Mutating a minibinder against a RelE/ParE family toxin

The target is a bacterial RelE/ParE family toxin of a type II toxin-antitoxin system.

Target sequence: MTYSVSIKQSAAKAIDKLPREDRLRIITAIDQLKINPIAGSVLKGEFSGLRRIRIGSYRVVYEVQEQKLVVLVVRIGHRREVYR

Starting binder: MEELKRIIKEIRENKNDPEKVIKLFKEFMREYDIEHKNEELEDLETIYDMFLHDGFTKRQLESFINIMEEAIQ

Predicted starting complex, target first:
Amino acid sequence: MTYSVSIKQSAAKAIDKLPREDRLRIITAIDQLKINPIAGSVLKGEFSGLRRIRIGSYRVVYEVQEQKLVVLVVRIGHRREVYR
Amino acid sequence: MEELKRIIKEIRENKNDPEKVIKLFKEFMREYDIEHKNEELEDLETIYDMFLHDGFTKRQLESFINIMEEAIQ
Repeated sequence: MTYSVSIKQSAAKAIDKLPREDRLRIITAIDQLKINPIAGSVLKGEFSGLRRIRIGSYRVVYEVQEQKLVVLVVRIGHRREVYR
Repeated sequence: MEELKRIIKEIRENKNDPEKVIKLFKEFMREYDIEHKNEELEDLETIYDMFLHDGFTKRQLESFINIMEEAIQ
């Protein structure tokens, strides 16, 4: 059973802005979710409908829509280095 | 640890002021990163990023505050 991937427009724009090497790593990781949609950790609390996977300093936030067999990528996050 | 508890209290007191809440979340993340480097920080960073770009409903904000409180236990 294989899921399809859908990418929310805002996430797609974020991916397009990434350096080429990072973009390729993220696209590869997203594609692998077709086979293993539960690879990511479930977020806590009111956010538990979402999962995330870590790719270096980036995070891919996505939703598994089991009835549609769709992995919906909702956001690409980057670890902030300026919390000082 | 006292500073983190103070920041959470200020966030609860200012829930209706989104700009102040964002500033306080940044302070919390800065103070928490200094004292803790752990898996819980990654969850907090992910949720904070969603808040900055998408905003939170009232229920989501309360849930995030509770998650911050649990992280400092």

All structures and changes in binding described here are computed predictions, with no measurement to confirm them.

1. The first mutation is D to E at position 54, in the binder's third helix, where the aspartate only grazes target R75. Predicted affinity increases, and this variant becomes the working design. E54 forms a salt bridge with target K8, probably thanks to the reach of its extra methylene, while binder D33 and E45 gain contacts with target Y83.

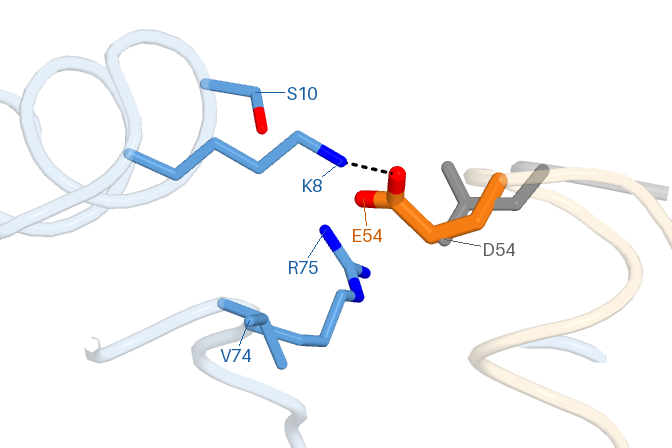
D to E at position 54, with the old side chain gray, the new one orange, and target K8, S10, V74 and R75 blue. Only one of the repeated predictions is pictured each time, with dashes for its possible hydrogen bonds; the text goes by what most predictions agree on, which may be fewer bonds.

2. Two helix 3 mutations come together, D to S at position 43 and E to K at position 54, replacing acids paired with target R52 and K8, respectively. The predicted loss is large, and both are dropped. The binder cannot be placed reliably, but a lysine facing target K8 plausibly turns attraction into repulsion.

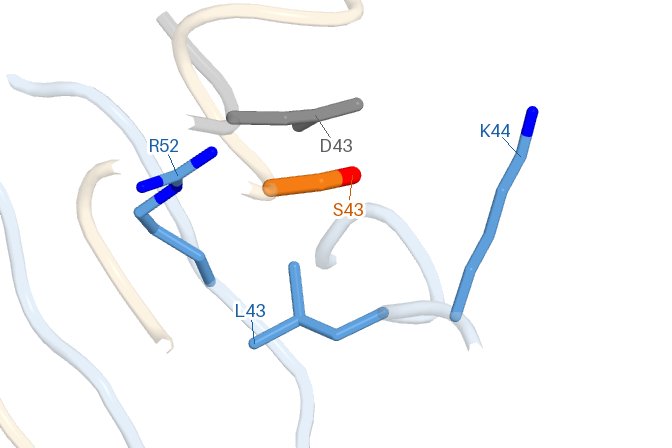
D to S at position 43, with target L43, K44 and R52.

3. In helix 4, I to M at position 67 changes a residue resting against target K44 and F47. This variant is predicted to bind worse, so isoleucine stays. No dependable model of the complex emerges; the compact, branched side chain may simply fit better than a flexible one.

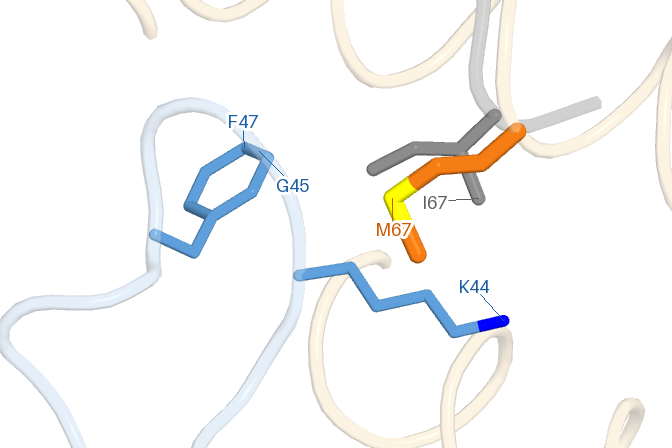
I to M at position 67, beside target K44, G45 and F47.

4. F to P at position 56 alters a binder loop residue that leans on target F47. The modelled interaction gets much weaker, and the mutation is discarded. The new contacts are uncertain, but besides removing the aromatic ring, proline restricts the backbone and may distort the turn between helices 3 and 4.

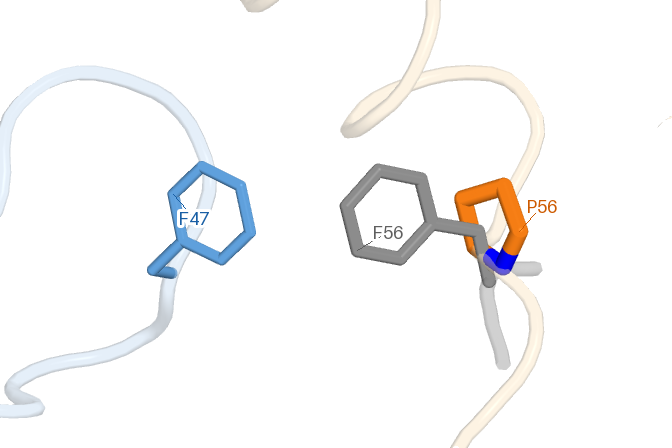
F to P at position 56, with target F47.

5. This variant combines K to M at position 26, in helix 2 against target Y83, with I to R at position 67, against target K44 and F47. The pair is predicted to be harmful and is not kept. Arginine could be repelled by target K44, though there is no trustworthy geometry to check this against.

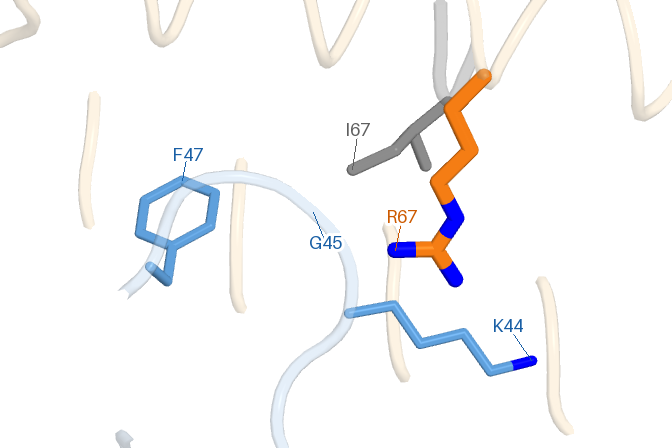
I to R at position 67, near target K44, G45 and F47.

6. E to Y at position 54 replaces the partner of target K8, while Q to V at position 60 changes a helix 4 contact with target F47. Predicted affinity decreases, leaving the working design unchanged. The binding mode is unresolved, but tyrosine cannot form the salt bridge, which may be part of the cost.

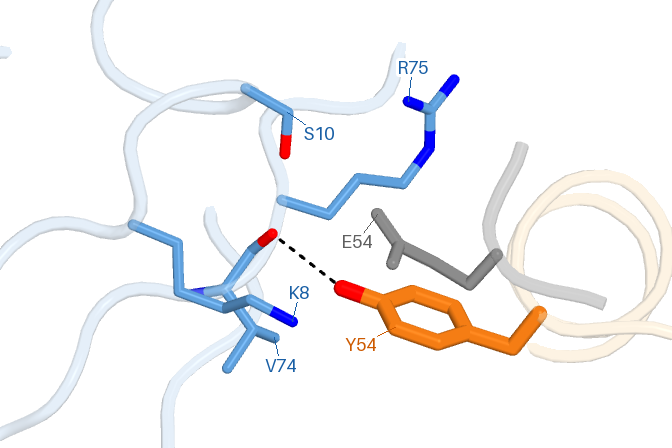
E to Y at position 54, with target K8, S10, V74 and R75.

7. Next come D to E at position 33 and S to N at position 63. The loop aspartate pairs with target R80 and R84 and touches Y83; the helix 4 serine hydrogen-bonds to the backbone of target E46. The result is a predicted loss, and neither is retained. Longer side chains might misalign these polar contacts, although the complex is too uncertain to tell.

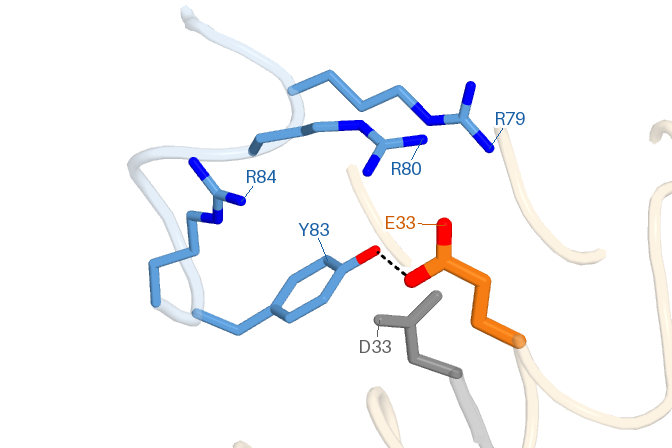
D to E at position 33, among target R79, R80, Y83 and R84.

8. D to Y at position 43 replaces the acid paired with target R52, and F to M at position 64 changes a helix 4 residue that just brushes target F47. The modelled interaction gets weaker, so both are set aside. With no reliable placement of the binder, the cause remains open.

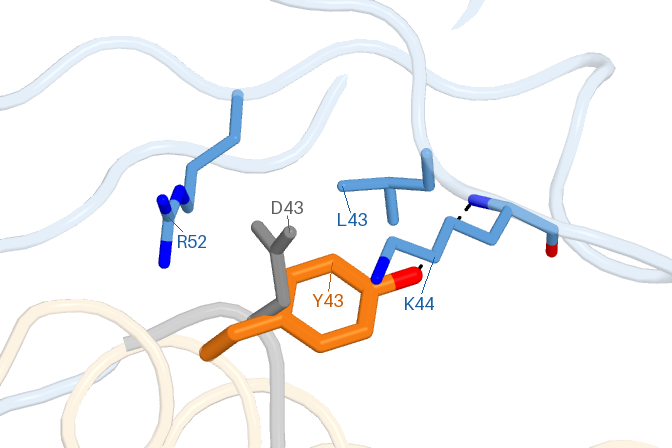
D to Y at position 43, beside target L43, K44 and R52.

9. D to Y at position 49 accompanies I to F at position 67. The helix 3 aspartate bridges to target R75 and touches V82, while the isoleucine meets target K44 and F47. Predicted affinity decreases sharply, and the working design stands. A lost charge pair and crowding by the rings are both plausible, but no clear bound arrangement is available to distinguish them.

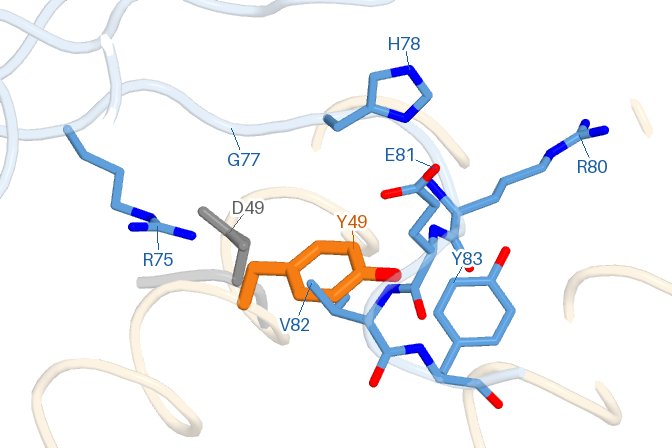
D to Y at position 49, overlaid on the earlier design's pose, with target residues including R75, R80 and V82.

10. Y to F at position 48 removes the hydroxyl from a helix 3 ring lying against target V82 and Y83. The mutation is predicted to be helpful and is carried forward. F48 keeps the V82 contact, and binder M50 now reaches target V61, although some packing around target Y83 disappears. A purely nonpolar ring probably suits the neighbouring valine better.

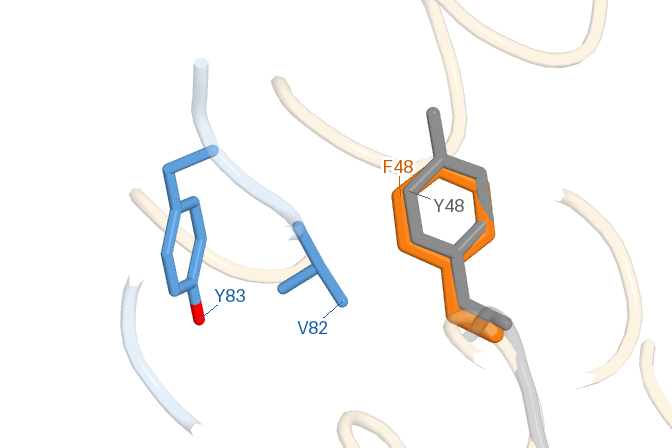
Y to F at position 48, with target V82 and Y83.

11. M to L at position 29 changes a helix 2 contact with target Y83, and E to D at position 42 shortens a helix 3 acid paired with target R54 and R59. There is a predicted gain, and both join the working design. L29 still touches Y83, while D42 keeps both salt bridges and adds target R52. The shorter acid seems to nest better among the arginines, though leucine may also contribute.

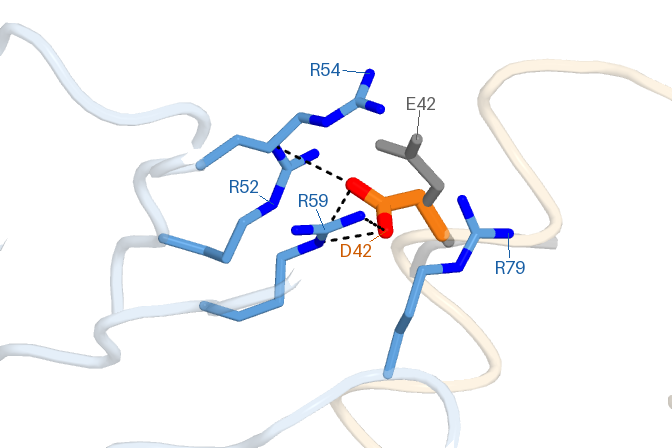
E to D at position 42, among target R52, R54, R59 and R79.

12. N to E at position 38 adds a charge early in helix 3, where the asparagine has no lasting contact with the target. The variant is predicted to bind worse and is dropped. E38 only skims target R79, which does not explain the loss.

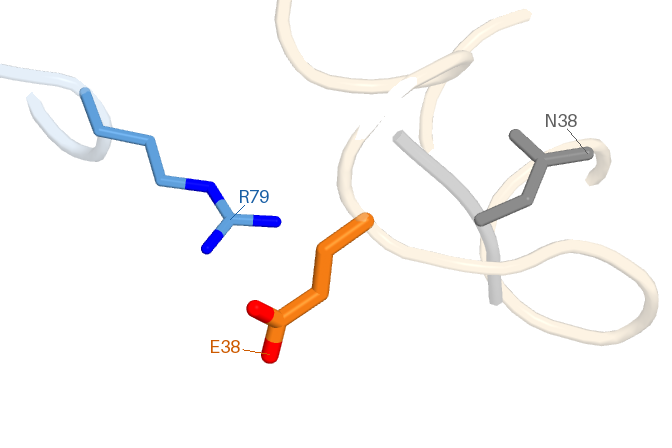
N to E at position 38, with target R79.

13. N to D at position 16 changes a binder loop residue outside the interface. Predicted affinity is essentially unchanged, and the working design keeps asparagine. The aspartate also finds no partner, so its charge is presumably too remote to matter.

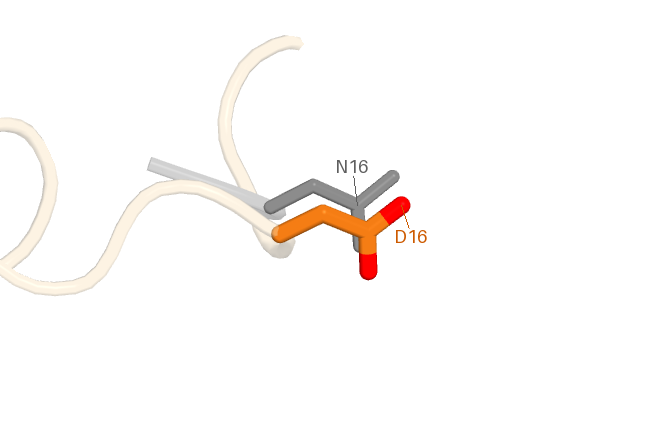
N to D at position 16, with no target residue close enough to show.

14. H to G at position 36, in a loop, is paired with F to M at position 51, in helix 3; neither original residue consistently touches the target. The modelled interaction gets stronger, and both are kept. M51 now lies against target F47, which binder F56 and F64 release. Binder D43 gains target K44, binder T46 gains target L43 and R52, and binder M50 loses target L50. This suggests a resettling of the interface, to which either mutation could contribute.

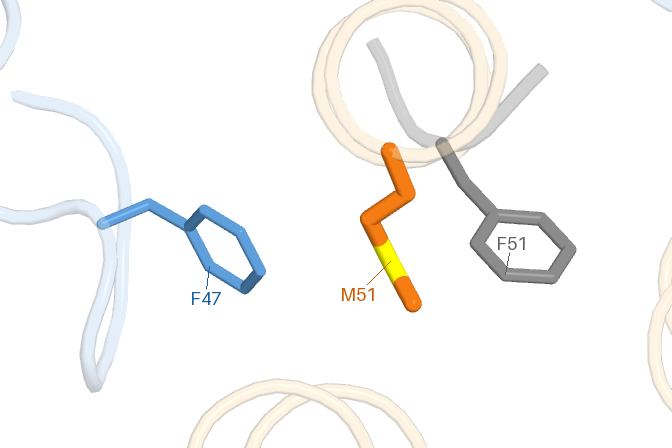
F to M at position 51, beside target F47.

15. Within helix 3, D to M at position 43 gives up salt bridges to target K44 and R52, and M to L at position 50 changes a residue touching target V61, V74 and R75. The variant is predicted to bind better and becomes the working design. M43 rests against target L43 and K44, and L50 against target R75. Nonpolar packing can apparently stand in for the charge at 43, although the two mutations' effects are not separated.

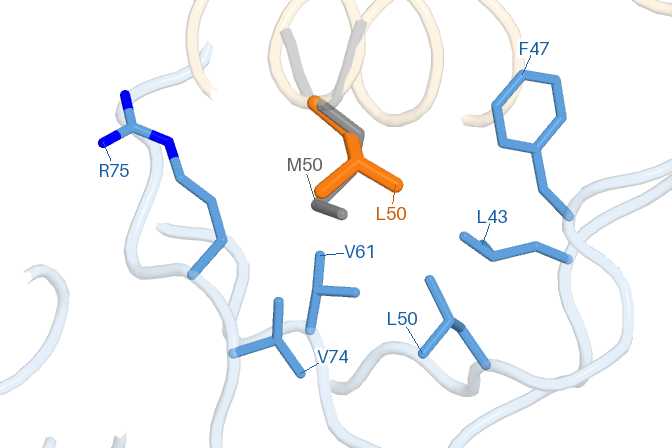
M to L at position 50, with target residues including V61, V74 and R75.

16. M to L at position 68 affects a helix 4 residue with no persistent target partner. It is predicted to be harmful, so methionine remains. L68 also stays off the target, but binder K26 and R30 lose hydrogen bonds to the target backbone while binder D42 and T46 gain contacts. Altered packing within the binder may be shifting its helices.

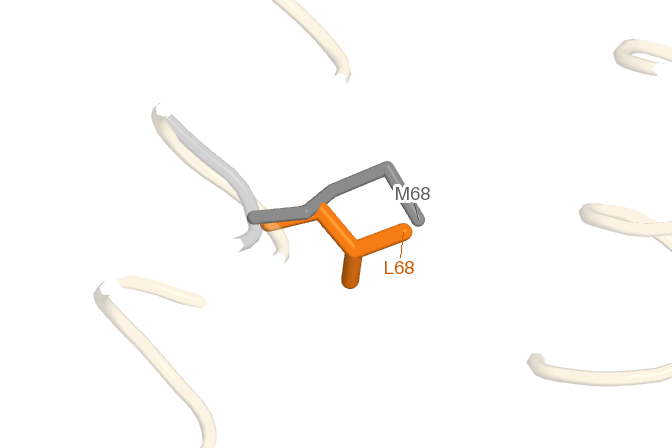
M to L at position 68, with no target residue in range.

17. L to V at position 29 and E to D at position 45 shorten two residues that touch target Y83; the helix 3 glutamate also hydrogen-bonds to it and pairs with target R79. A large predicted loss follows, and both are rejected. V29 still meets Y83, but D45 turns to the backbone of target R80, and binder K26 and R30 lose their hydrogen bonds to the target backbone. Holding the target's C-terminal segment probably takes more reach at one or both positions.

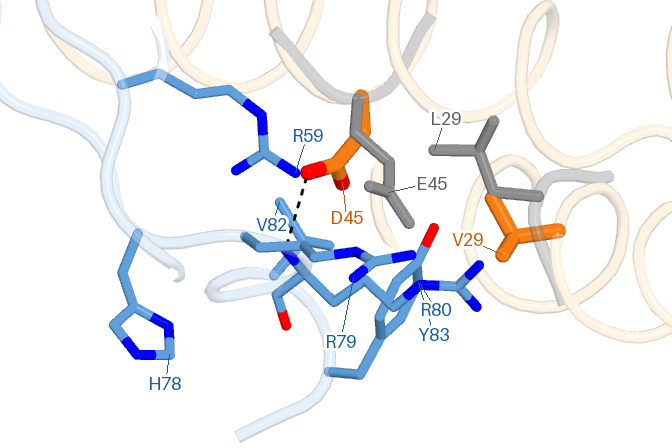
E to D at position 45 and L to V at position 29, with target residues including R79, R80 and Y83.

18. I to F at position 22, in helix 2, comes with N to E at position 38; neither site has a stable target contact. Predicted affinity increases, and both are adopted. The new residues remain off the interface, yet binder L29 gains target V82 and binder H53 gains target E81. Since E38 alone was unfavorable in an earlier background, an indirect effect of F22 is plausible but unproven.

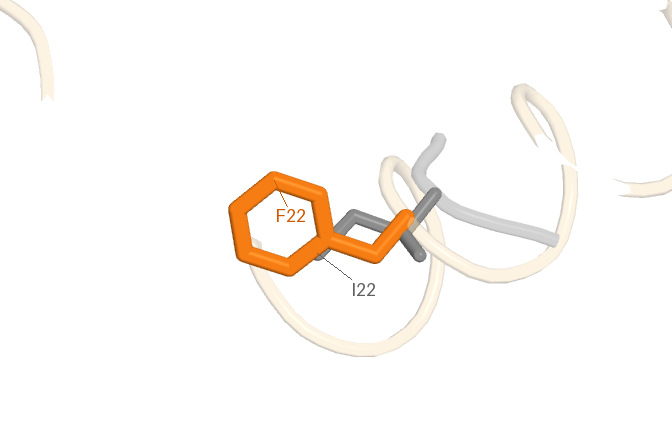
I to F at position 22, with no target residue near enough to draw.

19. In helix 2, K to E at position 26 and R to H at position 30 replace hydrogen-bond donors to the backbone of target R84 and Y83, respectively. The modelled interaction gets weaker, and neither is kept. E26 pairs with target R80 and touches Y83, but H30 hardly reaches that tyrosine, binder E45 loses it, and binder L29 leaves target V82. The new salt bridge apparently cannot offset these losses.

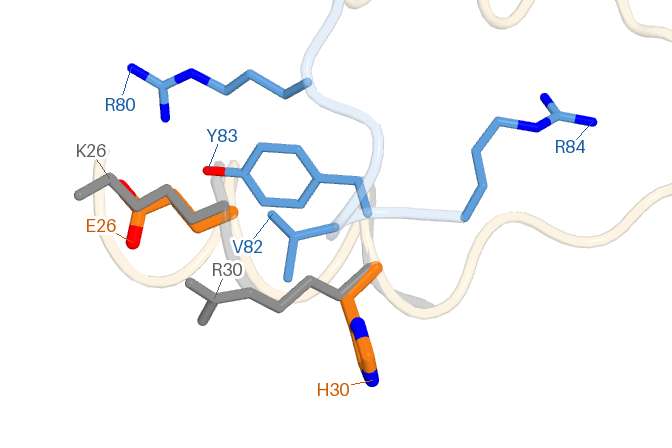
K to E at position 26 and R to H at position 30, with target R80, V82, Y83 and R84.

The best design overall is variant 18, which is predicted to bind far better than the starting binder and has a confidently modelled interface. Its new residues are F22, L29, G36, E38, D42, M43, F48, L50, M51 and E54.

Final binder: MEELKRIIKEIRENKNDPEKVFKLFKEFLREYDIEGKEEELDMLETIFDLMLHEGFTKRQLESFINIMEEAIQ

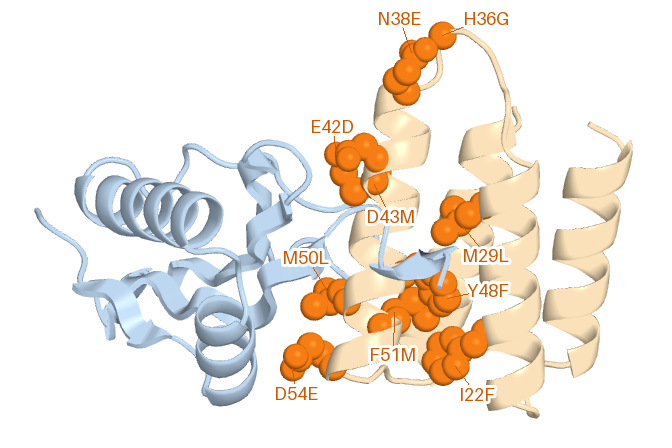
The final complex, with the target pale blue, the binder pale orange, and side chains that differ from the start as orange spheres.

The predictions favor a binder whose third helix presents acids of suitable length to this basic surface: D42 among target R52, R54, R59 and R79, E45 at target R79 and Y83, D49 at target R75, and E54 reaching target K8 and S10. Between them they favor nonpolar side chains, with M43 against target L43 and K44, I47 and M51 against target F47, F48 against target V82, and L50 against target V61 and R75.

On one flank, binder K26 and R30 donate hydrogen bonds to the target's C-terminal backbone, while L29 covers target V82 and Y83. On the other, binder R59 and S63 engage target E46, and I67 sits against target K44.

The predictions argue against proline at binder position 56, methionine at 67 and leucine at 68. On the less direct evidence of paired mutations, they also disfavor removing the acids at 49 or 54, putting arginine or phenylalanine at 67, shortening 29 and 45 to valine and aspartate, and replacing the basic residues at 26 and 30. Extra negative charge alone brings no dependable predicted gain; it appears most useful where it reaches a basic partner without disturbing the neighbouring contacts.